# Minibinder design against a MarR family regulator

The binder covered a mostly helical surface, with hydrophobic patches bordered by charged residues, on a MarR family DNA-binding transcriptional regulator from Streptosporangiales. All structures and binding effects here were computed, and only experiments could confirm them.

Target sequence: MIDSIYHVAMVEGPPRGGLPEGLASLAGFQLSKCGWWMEQRVEEELRPLGIRVRHFLVLAMLDSSGTLSQQDMAGYLLLDPTLMVGLVDDLEERGLCERARDPRDRRRYSVAITEDGRALHRRARAAADRVGDEVFGPLDEEELRVLVRAVGRVMEPFWAEQAVRPRRKSAG

Starting binder, 64 residues: MELPDKTKISRSDAFLTFLALNFIFESGRDYTEEQFRMVFKAFGVSEELFEYQYSYYRKFRENR

Modelled complex:
Amino acid sequence: MIDSIYHVAMVEGPPRGGLPEGLASLAGFQLSKCGWWMEQRVEEELRPLGIRVRHFLVLAMLDSSGTLSQQDMAGYLLLDPTLMVGLVDDLEERGLCERARDPRDRRRYSVAITEDGRALHRRARAAADRVGDEVFGPLDEEELRVLVRAVGRVMEPFWAEQAVRPRRKSAG
Amino acid sequence: MELPDKTKISRSDAFLTFLALNFIFESGRDYTEEQFRMVFKAFGVSEELFEYQYSYYRKFRENR
């Protein structure tokens, strides 16, 4: 019964005088599931390449710069240094990047992308592009612009709230 | 704020923006503007769309 009521409201469009209360709640649920689904889709497309989104980010940074400090990448991505070590280990094991001690500072590691790493990054980027085309394929250009603007407006109170909060340390 | 009149929003840009924002906010950490930019750049999001997204956020942070 309740599912039938929501289905009818979605199919027939909003009644005059505004959306039914239950319909607005359904849209919020759908936005949440859409976010989860998009995450699943990109991970699914990256799986045949043997990498996760975080590996994709590291390869993308290295491809852009050629060589980067492992510590700088962790700082740029705000990742735990231990997690960054593991990501670089995974990539190095596959020959996608190479690690060496920085000759100017022995406490730092310099990470350089390989030709295989550049090739994998291009394939991962193409996979992400395909997911974007799939997910947003039902939308024309104007609908996509409206979506981007509408979500931004929905999130205005959240951003305003974040802006006035006192800064605080991570104390738990 | 409105998107720039002449900026085309590709499906790829929209999806890459999602990946960048999702990555940033899943962390639970407070990213600086430079860190936001580096994540967006790494995902390949256009500078114009980054500026649109971050200028919206910057506006609220600066108007305390």

In the starting model, binder helix 1 lay against target Met38, Val42 and Phe136. Helix 2 reached target Leu57, Tyr76 and Leu78, while helix 3 met target Glu156 and Trp159. Each variant was built on and compared with the baseline, the best design up to that point.

## 1. R11N+E26V+Q35L

The binder received R11N+E26V+Q35L, and the predicted outcome was a large decline in binding. Arg11 in helix 1 had hydrogen-bonded to the backbone of target Phe136, Gly137 and Leu139, whereas the shorter Asn11 merely touched Phe136. Val26 removed a negative charge near target Glu39 but found no steady contact, and Leu35 gave up a hydrogen bond to the backbone of target Gly75. The lost backbone bonds were a likely cause, though no mutation was tested alone.

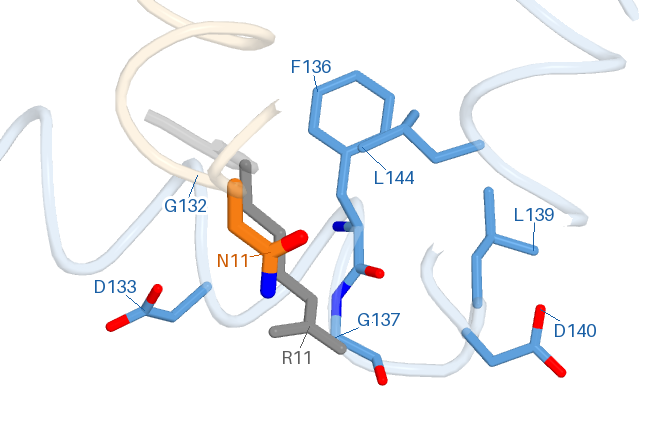
R11N near target Phe136, Gly137 and Leu139, with the old side chain gray, the new one orange and target residues blue. Dashes in these pictures mark polar contacts in a single prediction; the description keeps to bonds found in a majority of the models.

## 2. F60A

Due to F60A, the predicted interaction was greatly reinforced. Ala60 in helix 3 kept the phenylalanine's contacts with target Trp159 and Ala160 and added Glu156. Binder Phe18 also shifted from target Met38 and Glu39 to the hydrophobic Phe136, Leu147 and Val151. Removing the bulky ring may have let the binder settle more closely. This variant became the baseline.

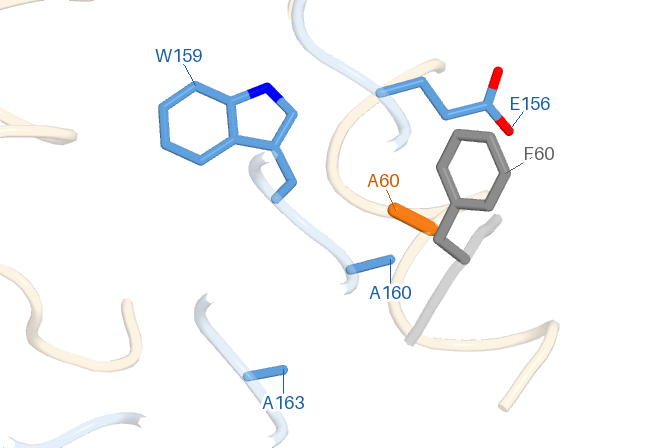
F60A beside target Glu156, Trp159 and Ala160.

## 3. V39Y+Q53Y+A60K

The V39Y+Q53Y+A60K variant showed sharply reduced predicted binding. Tyr39 in helix 2 gained contacts with target Leu57, Leu77 and Leu78, Tyr53 in helix 3 rested against target Val148 and Gly152, and Lys60 kept the alanine's partners. However, binder Ile24 and Phe25 lost contacts with target Trp159 and Gln162, respectively. Each mutation added bulk, which may have disturbed the overall fit.

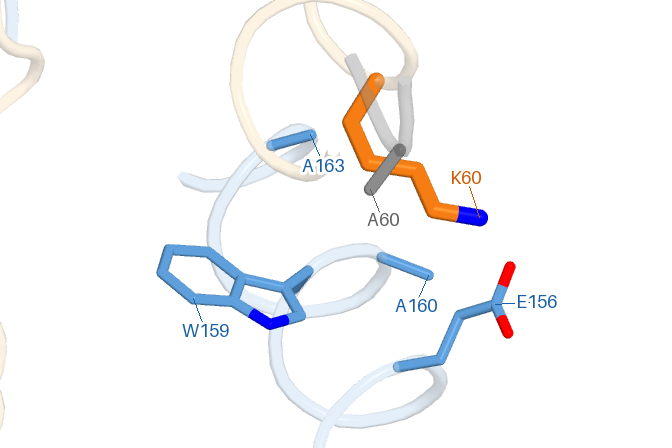
A60K beside target Glu156, Trp159 and Ala160.

## 4. Y56I

Y56I was introduced into helix 3, with essentially no change in predicted binding. Isoleucine retained contact with target Gly152 and Glu156 but not Arg153, suggesting that the ring's extra reach mattered little. The baseline kept tyrosine.

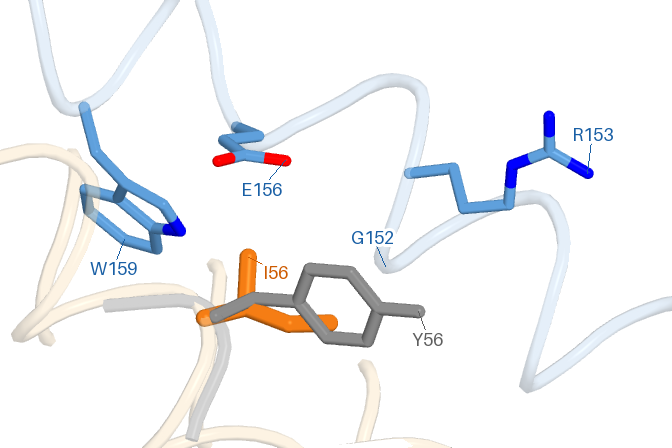
Y56I near target Gly152, Arg153 and Glu156.

## 5. I9V+F25A+Q53N

With I9V+F25A+Q53N, the modelled interaction was reinforced. Loop residue Val9 stayed against target Arg145 and traded Val148 for Leu144. Ala25 in helix 1 lost target Met155 but kept Phe158, Trp159 and its backbone hydrogen bond to Gln162. Asn53 lacked the glutamine's bond to the backbone of target Val148. Smaller side chains may have eased the fit, although their contributions could not be separated. All three joined F60A in the baseline.

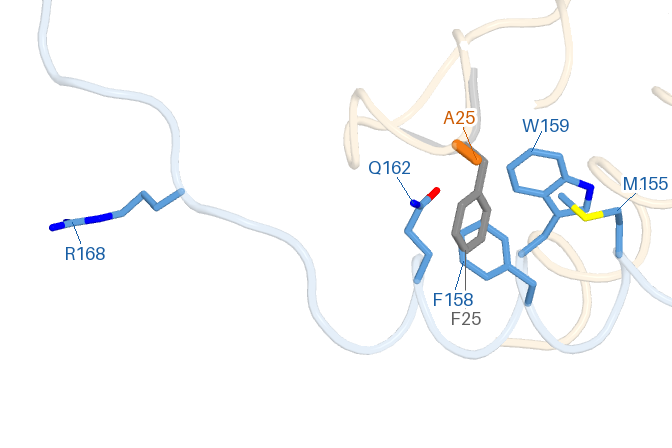
F25A near target Met155, Phe158, Trp159 and Gln162.

## 6. T7V+F18I+E34D

The T7V+F18I+E34D variant showed about the same predicted binding and was not carried forward. Ile18 in helix 1 held target Phe136 and reached Met38, but left Leu147, Val148 and Val151. The backbone of binder Val7 bonded to target Arg145, while the shorter Asp34 in helix 2 lost target Tyr76. These differences may have been minor or may have cancelled out.

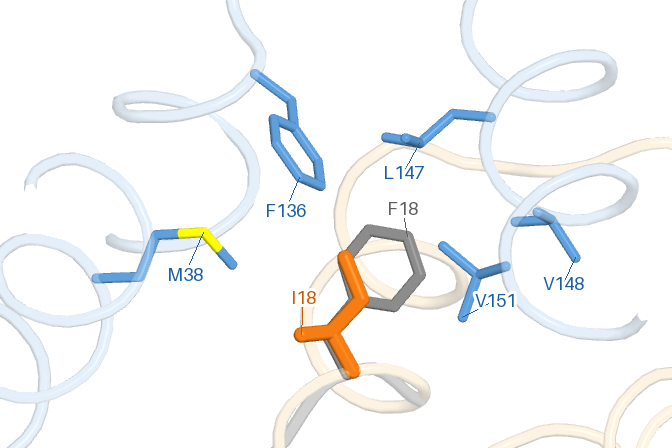
F18I among target Met38, Phe136, Leu147 and Val151.

## 7. D5E+F18I+R29K

The binder was given D5E+F18I+R29K, and predicted binding stayed level, leaving the baseline in place. Both loop mutations preserved charge and contacts: Glu5 bonded through its backbone to target Arg145, and Lys29 still engaged target Leu78. Ile18 again sat against target Met38 and Phe136, apparently an acceptable alternative.

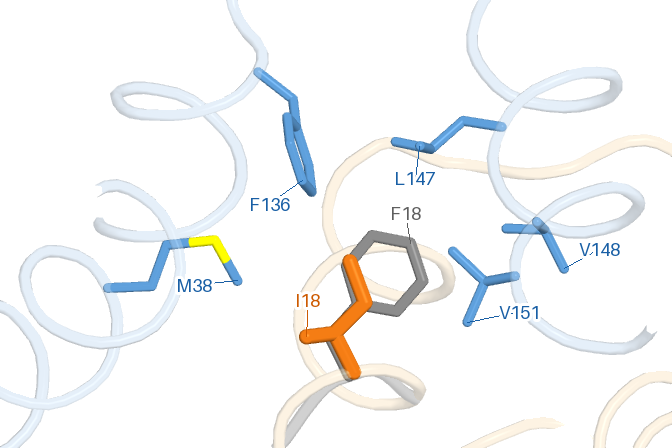
F18I with target Met38, Phe136 and Val148.

## 8. Y56I

Under Y56I, now tested on the updated baseline, the predicted interaction was undisturbed. Contact with target Arg153 again disappeared while Gly152 and Glu156 remained, so the ring seemed dispensable in both backgrounds. The mutation was not adopted.

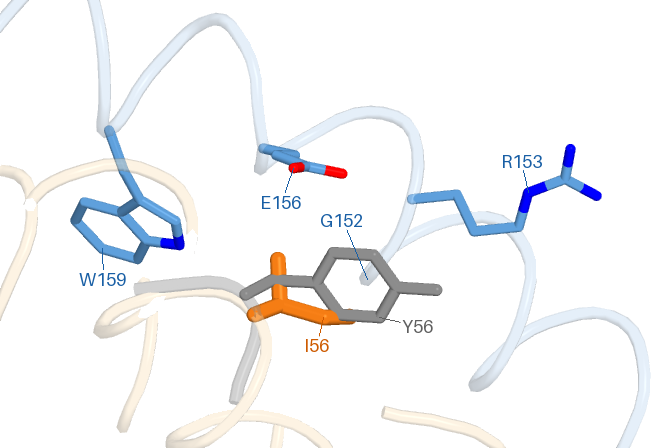
Y56I with target Gly152, Arg153, Glu156 and Trp159.

## 9. R11K+F15P+N22L

The R11K+F15P+N22L variant showed much weaker predicted binding. All three sites lay in helix 1. Lys11 still bonded to the backbone of target Gly137 and Leu139 but lost Asp133, Phe136 and Leu144. Pro15 no longer reached target Val42 or Val131, and Leu22 could not hydrogen-bond to target Glu39. Proline also lacks the backbone NH that a helix relies on, so distortion may have compounded these losses.

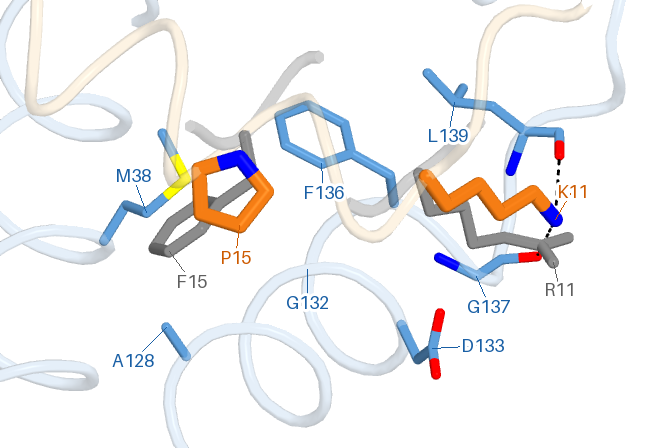
R11K and F15P near target Met38, Gly132, Phe136 and Gly137.

## 10. D5E

D5E was made alone, and the computed outcome was no appreciable change in binding. This loop residue bonded to target Arg145 through its backbone both before and after, which probably made side-chain length unimportant. The baseline retained aspartate.

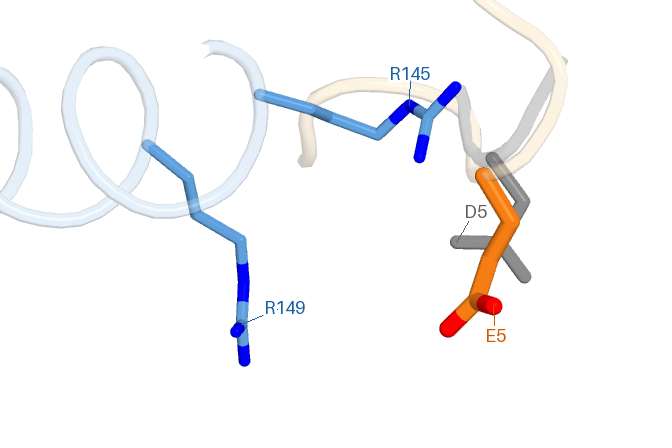
D5E near target Arg145 and Arg149.

## 11. F15M+G44S+R64K

Due to F15M+G44S+R64K, the predicted interaction was undermined. Met15 kept most of the phenylalanine's partners but lost target Phe136. Binder Phe18 lost that residue too, and Arg11 lost its bonds to the backbone of target Phe136 and Leu139. Binder loop positions 44 and 64 had only grazed the target, making F15M the likeliest cause, though it was not isolated.

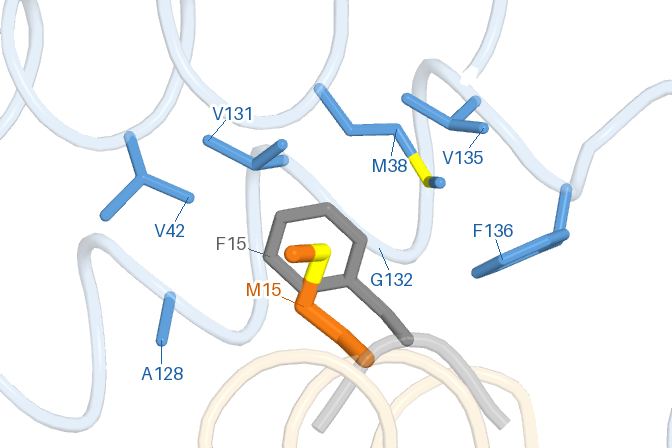
F15M among target Met38, Val42, Val131 and Phe136.

## 12. D5E+F18I+Y56I

The D5E+F18I+Y56I variant showed essentially unchanged predicted binding and was not kept. Glu5 maintained the backbone bond to target Arg145, Ile18 lay against target Met38 and Phe136, and Ile56 gave up target Arg153. Binder Lys59 also lost its packing against target Glu156. Even combined, these mutations appeared to be tolerated.

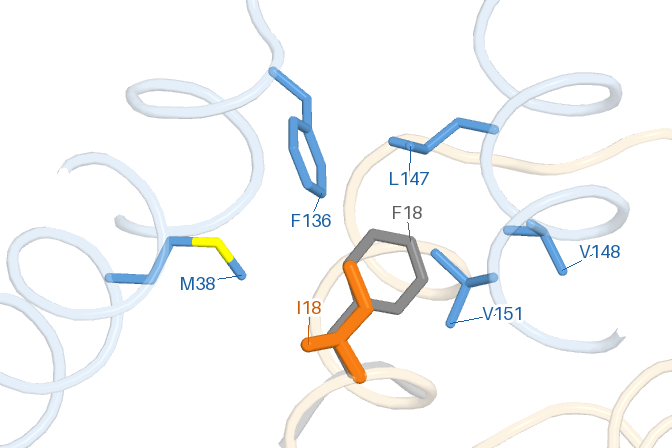
F18I beside target Met38, Phe136 and Leu147.

## 13. L16D+F18L+K59T

L16D+F18L+K59T was introduced, with no clear change in predicted binding. Where leucine had made only glancing contact, Asp16 in helix 1 formed a salt bridge with target Arg125, but it also sat near the like-charged Asp129. Thr59 in helix 3 lost the lysine's salt bridge to target Glu156. Leu18 kept target Phe136 and Val151 and exchanged Leu147 and Val148 for Met38. Gains and losses plausibly balanced, and the baseline stood.

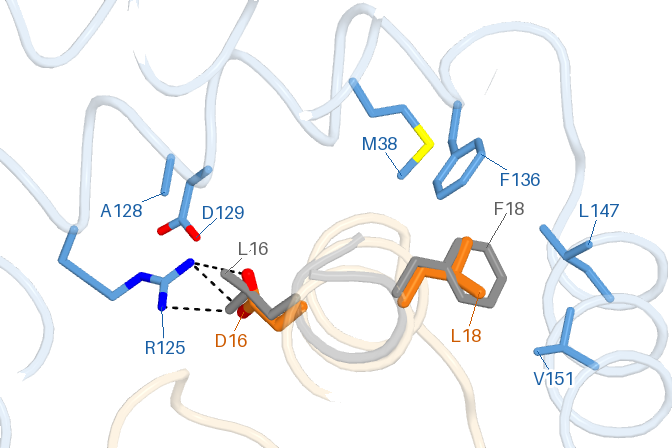
F18L and L16D near target Arg125, Asp129, Phe136 and Val151.

## 14. T7V

With T7V alone, the modelled interaction was undisturbed. Thr7 had only brushed target Arg145, whereas Val7 bonded to it through the backbone as binder Asp5 lost its equivalent bond. The loop seemed to have swapped one attachment for another, and the mutation was not retained.

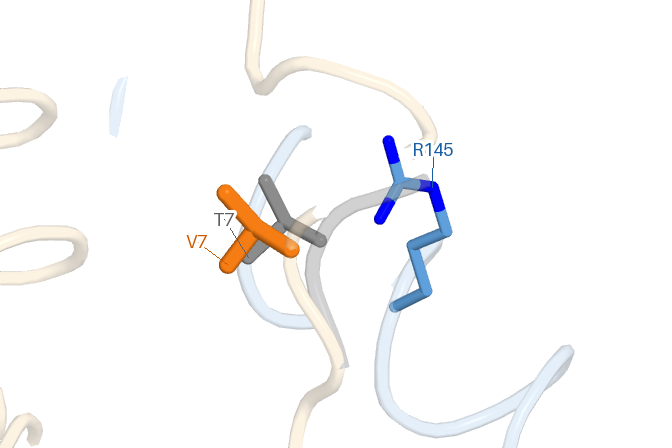
T7V beside target Arg145.

## 15. F15K+Y31L+E34L

The F15K+Y31L+E34L variant showed greatly reduced predicted binding. Lys15 formed a salt bridge with target Asp129 but lost Val42 and Phe136. Binder Leu31 and Leu34 preserved the contacts with target Leu78 and Tyr76, respectively. The probable problem was a charge replacing an aromatic ring on a hydrophobic patch, although the leucines could also have contributed.

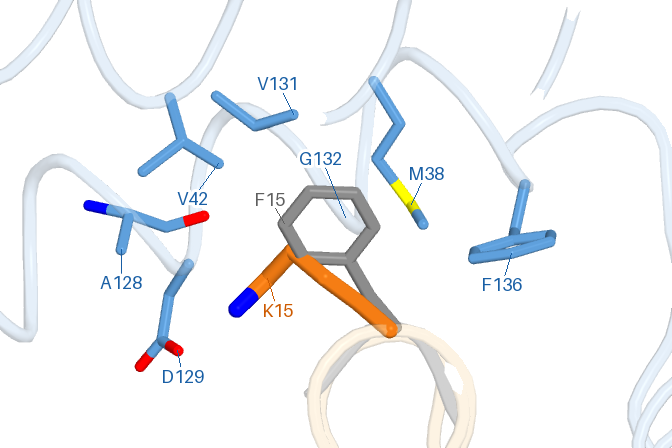
F15K near target Met38, Val42, Asp129 and Phe136.

## 16. P4E+A14L+N22K

The binder received P4E+A14L+N22K, and predicted binding declined steeply. Loop position 4 remained barely in reach of target Arg145. Leu14 in helix 1 kept target Phe136 but traded Leu144 for Val148, while binder Phe18 lost target Phe136 and Leu147, suggesting crowding by the larger side chain. Lys22 touched target Glu39 but, despite its opposite charge, did not replace the asparagine's hydrogen bond. Either helix mutation, or both, could have been responsible.

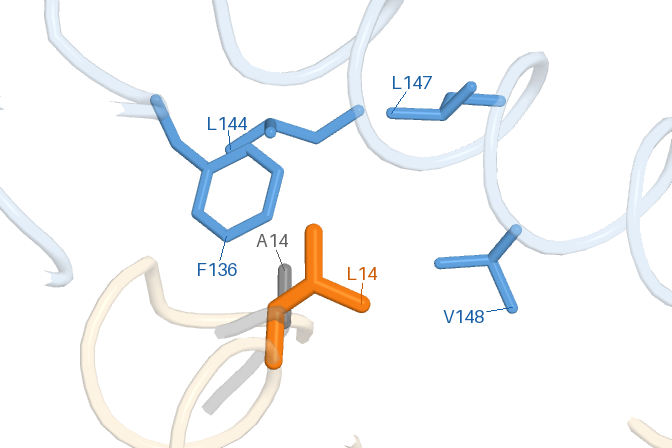
A14L among target Phe136, Leu144, Leu147 and Val148.

## The resulting design

The best design was variant 5, carrying I9V+F25A+Q53N+F60A, and it was predicted to bind far better than the starting binder.

Final sequence: MELPDKTKVSRSDAFLTFLALNFIAESGRDYTEEQFRMVFKAFGVSEELFEYNYSYYRKARENR

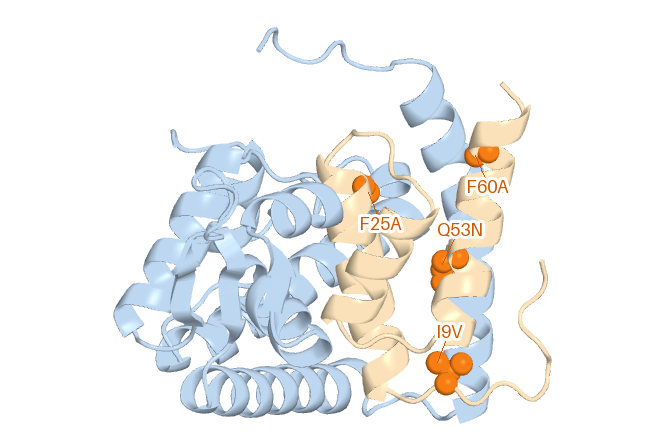
The final complex, with the target pale blue, the binder pale orange and side chains that differ from the start as orange spheres.

## What this target wants from a binder

The predictions favored a helix 1 seated closely around target Phe136. On the binder, that meant arginine at 11 to bond with the target backbone, a small alanine at 14, phenylalanine at 15 to span target Met38, Val42 and Phe136, and asparagine at 22 to bond with target Glu39. Every variant that altered these positions fared worse, although each carried other mutations too. Binder position 18 accepted phenylalanine, isoleucine or leucine, all hydrophobic. Farther along the chain, binder Arg29 and Gln35 bonded to the backbone of target Leu78 and Gly75, respectively, and lysine also served at 29.

Near target Trp159, the predictions favored small side chains, most clearly alanine at binder position 60. Ala25 was supported only together with Val9 and Asn53. The mutations tried at binder positions 5, 7 and 56 made little difference.

The models argued against proline or a charge at binder position 15, a shorter side chain at 11, and added bulk at 60 or, less certainly, at 14, 39 and 53. They favored preserving the hydrophobic fit and backbone hydrogen bonds over adding a salt bridge or a larger side chain at their expense.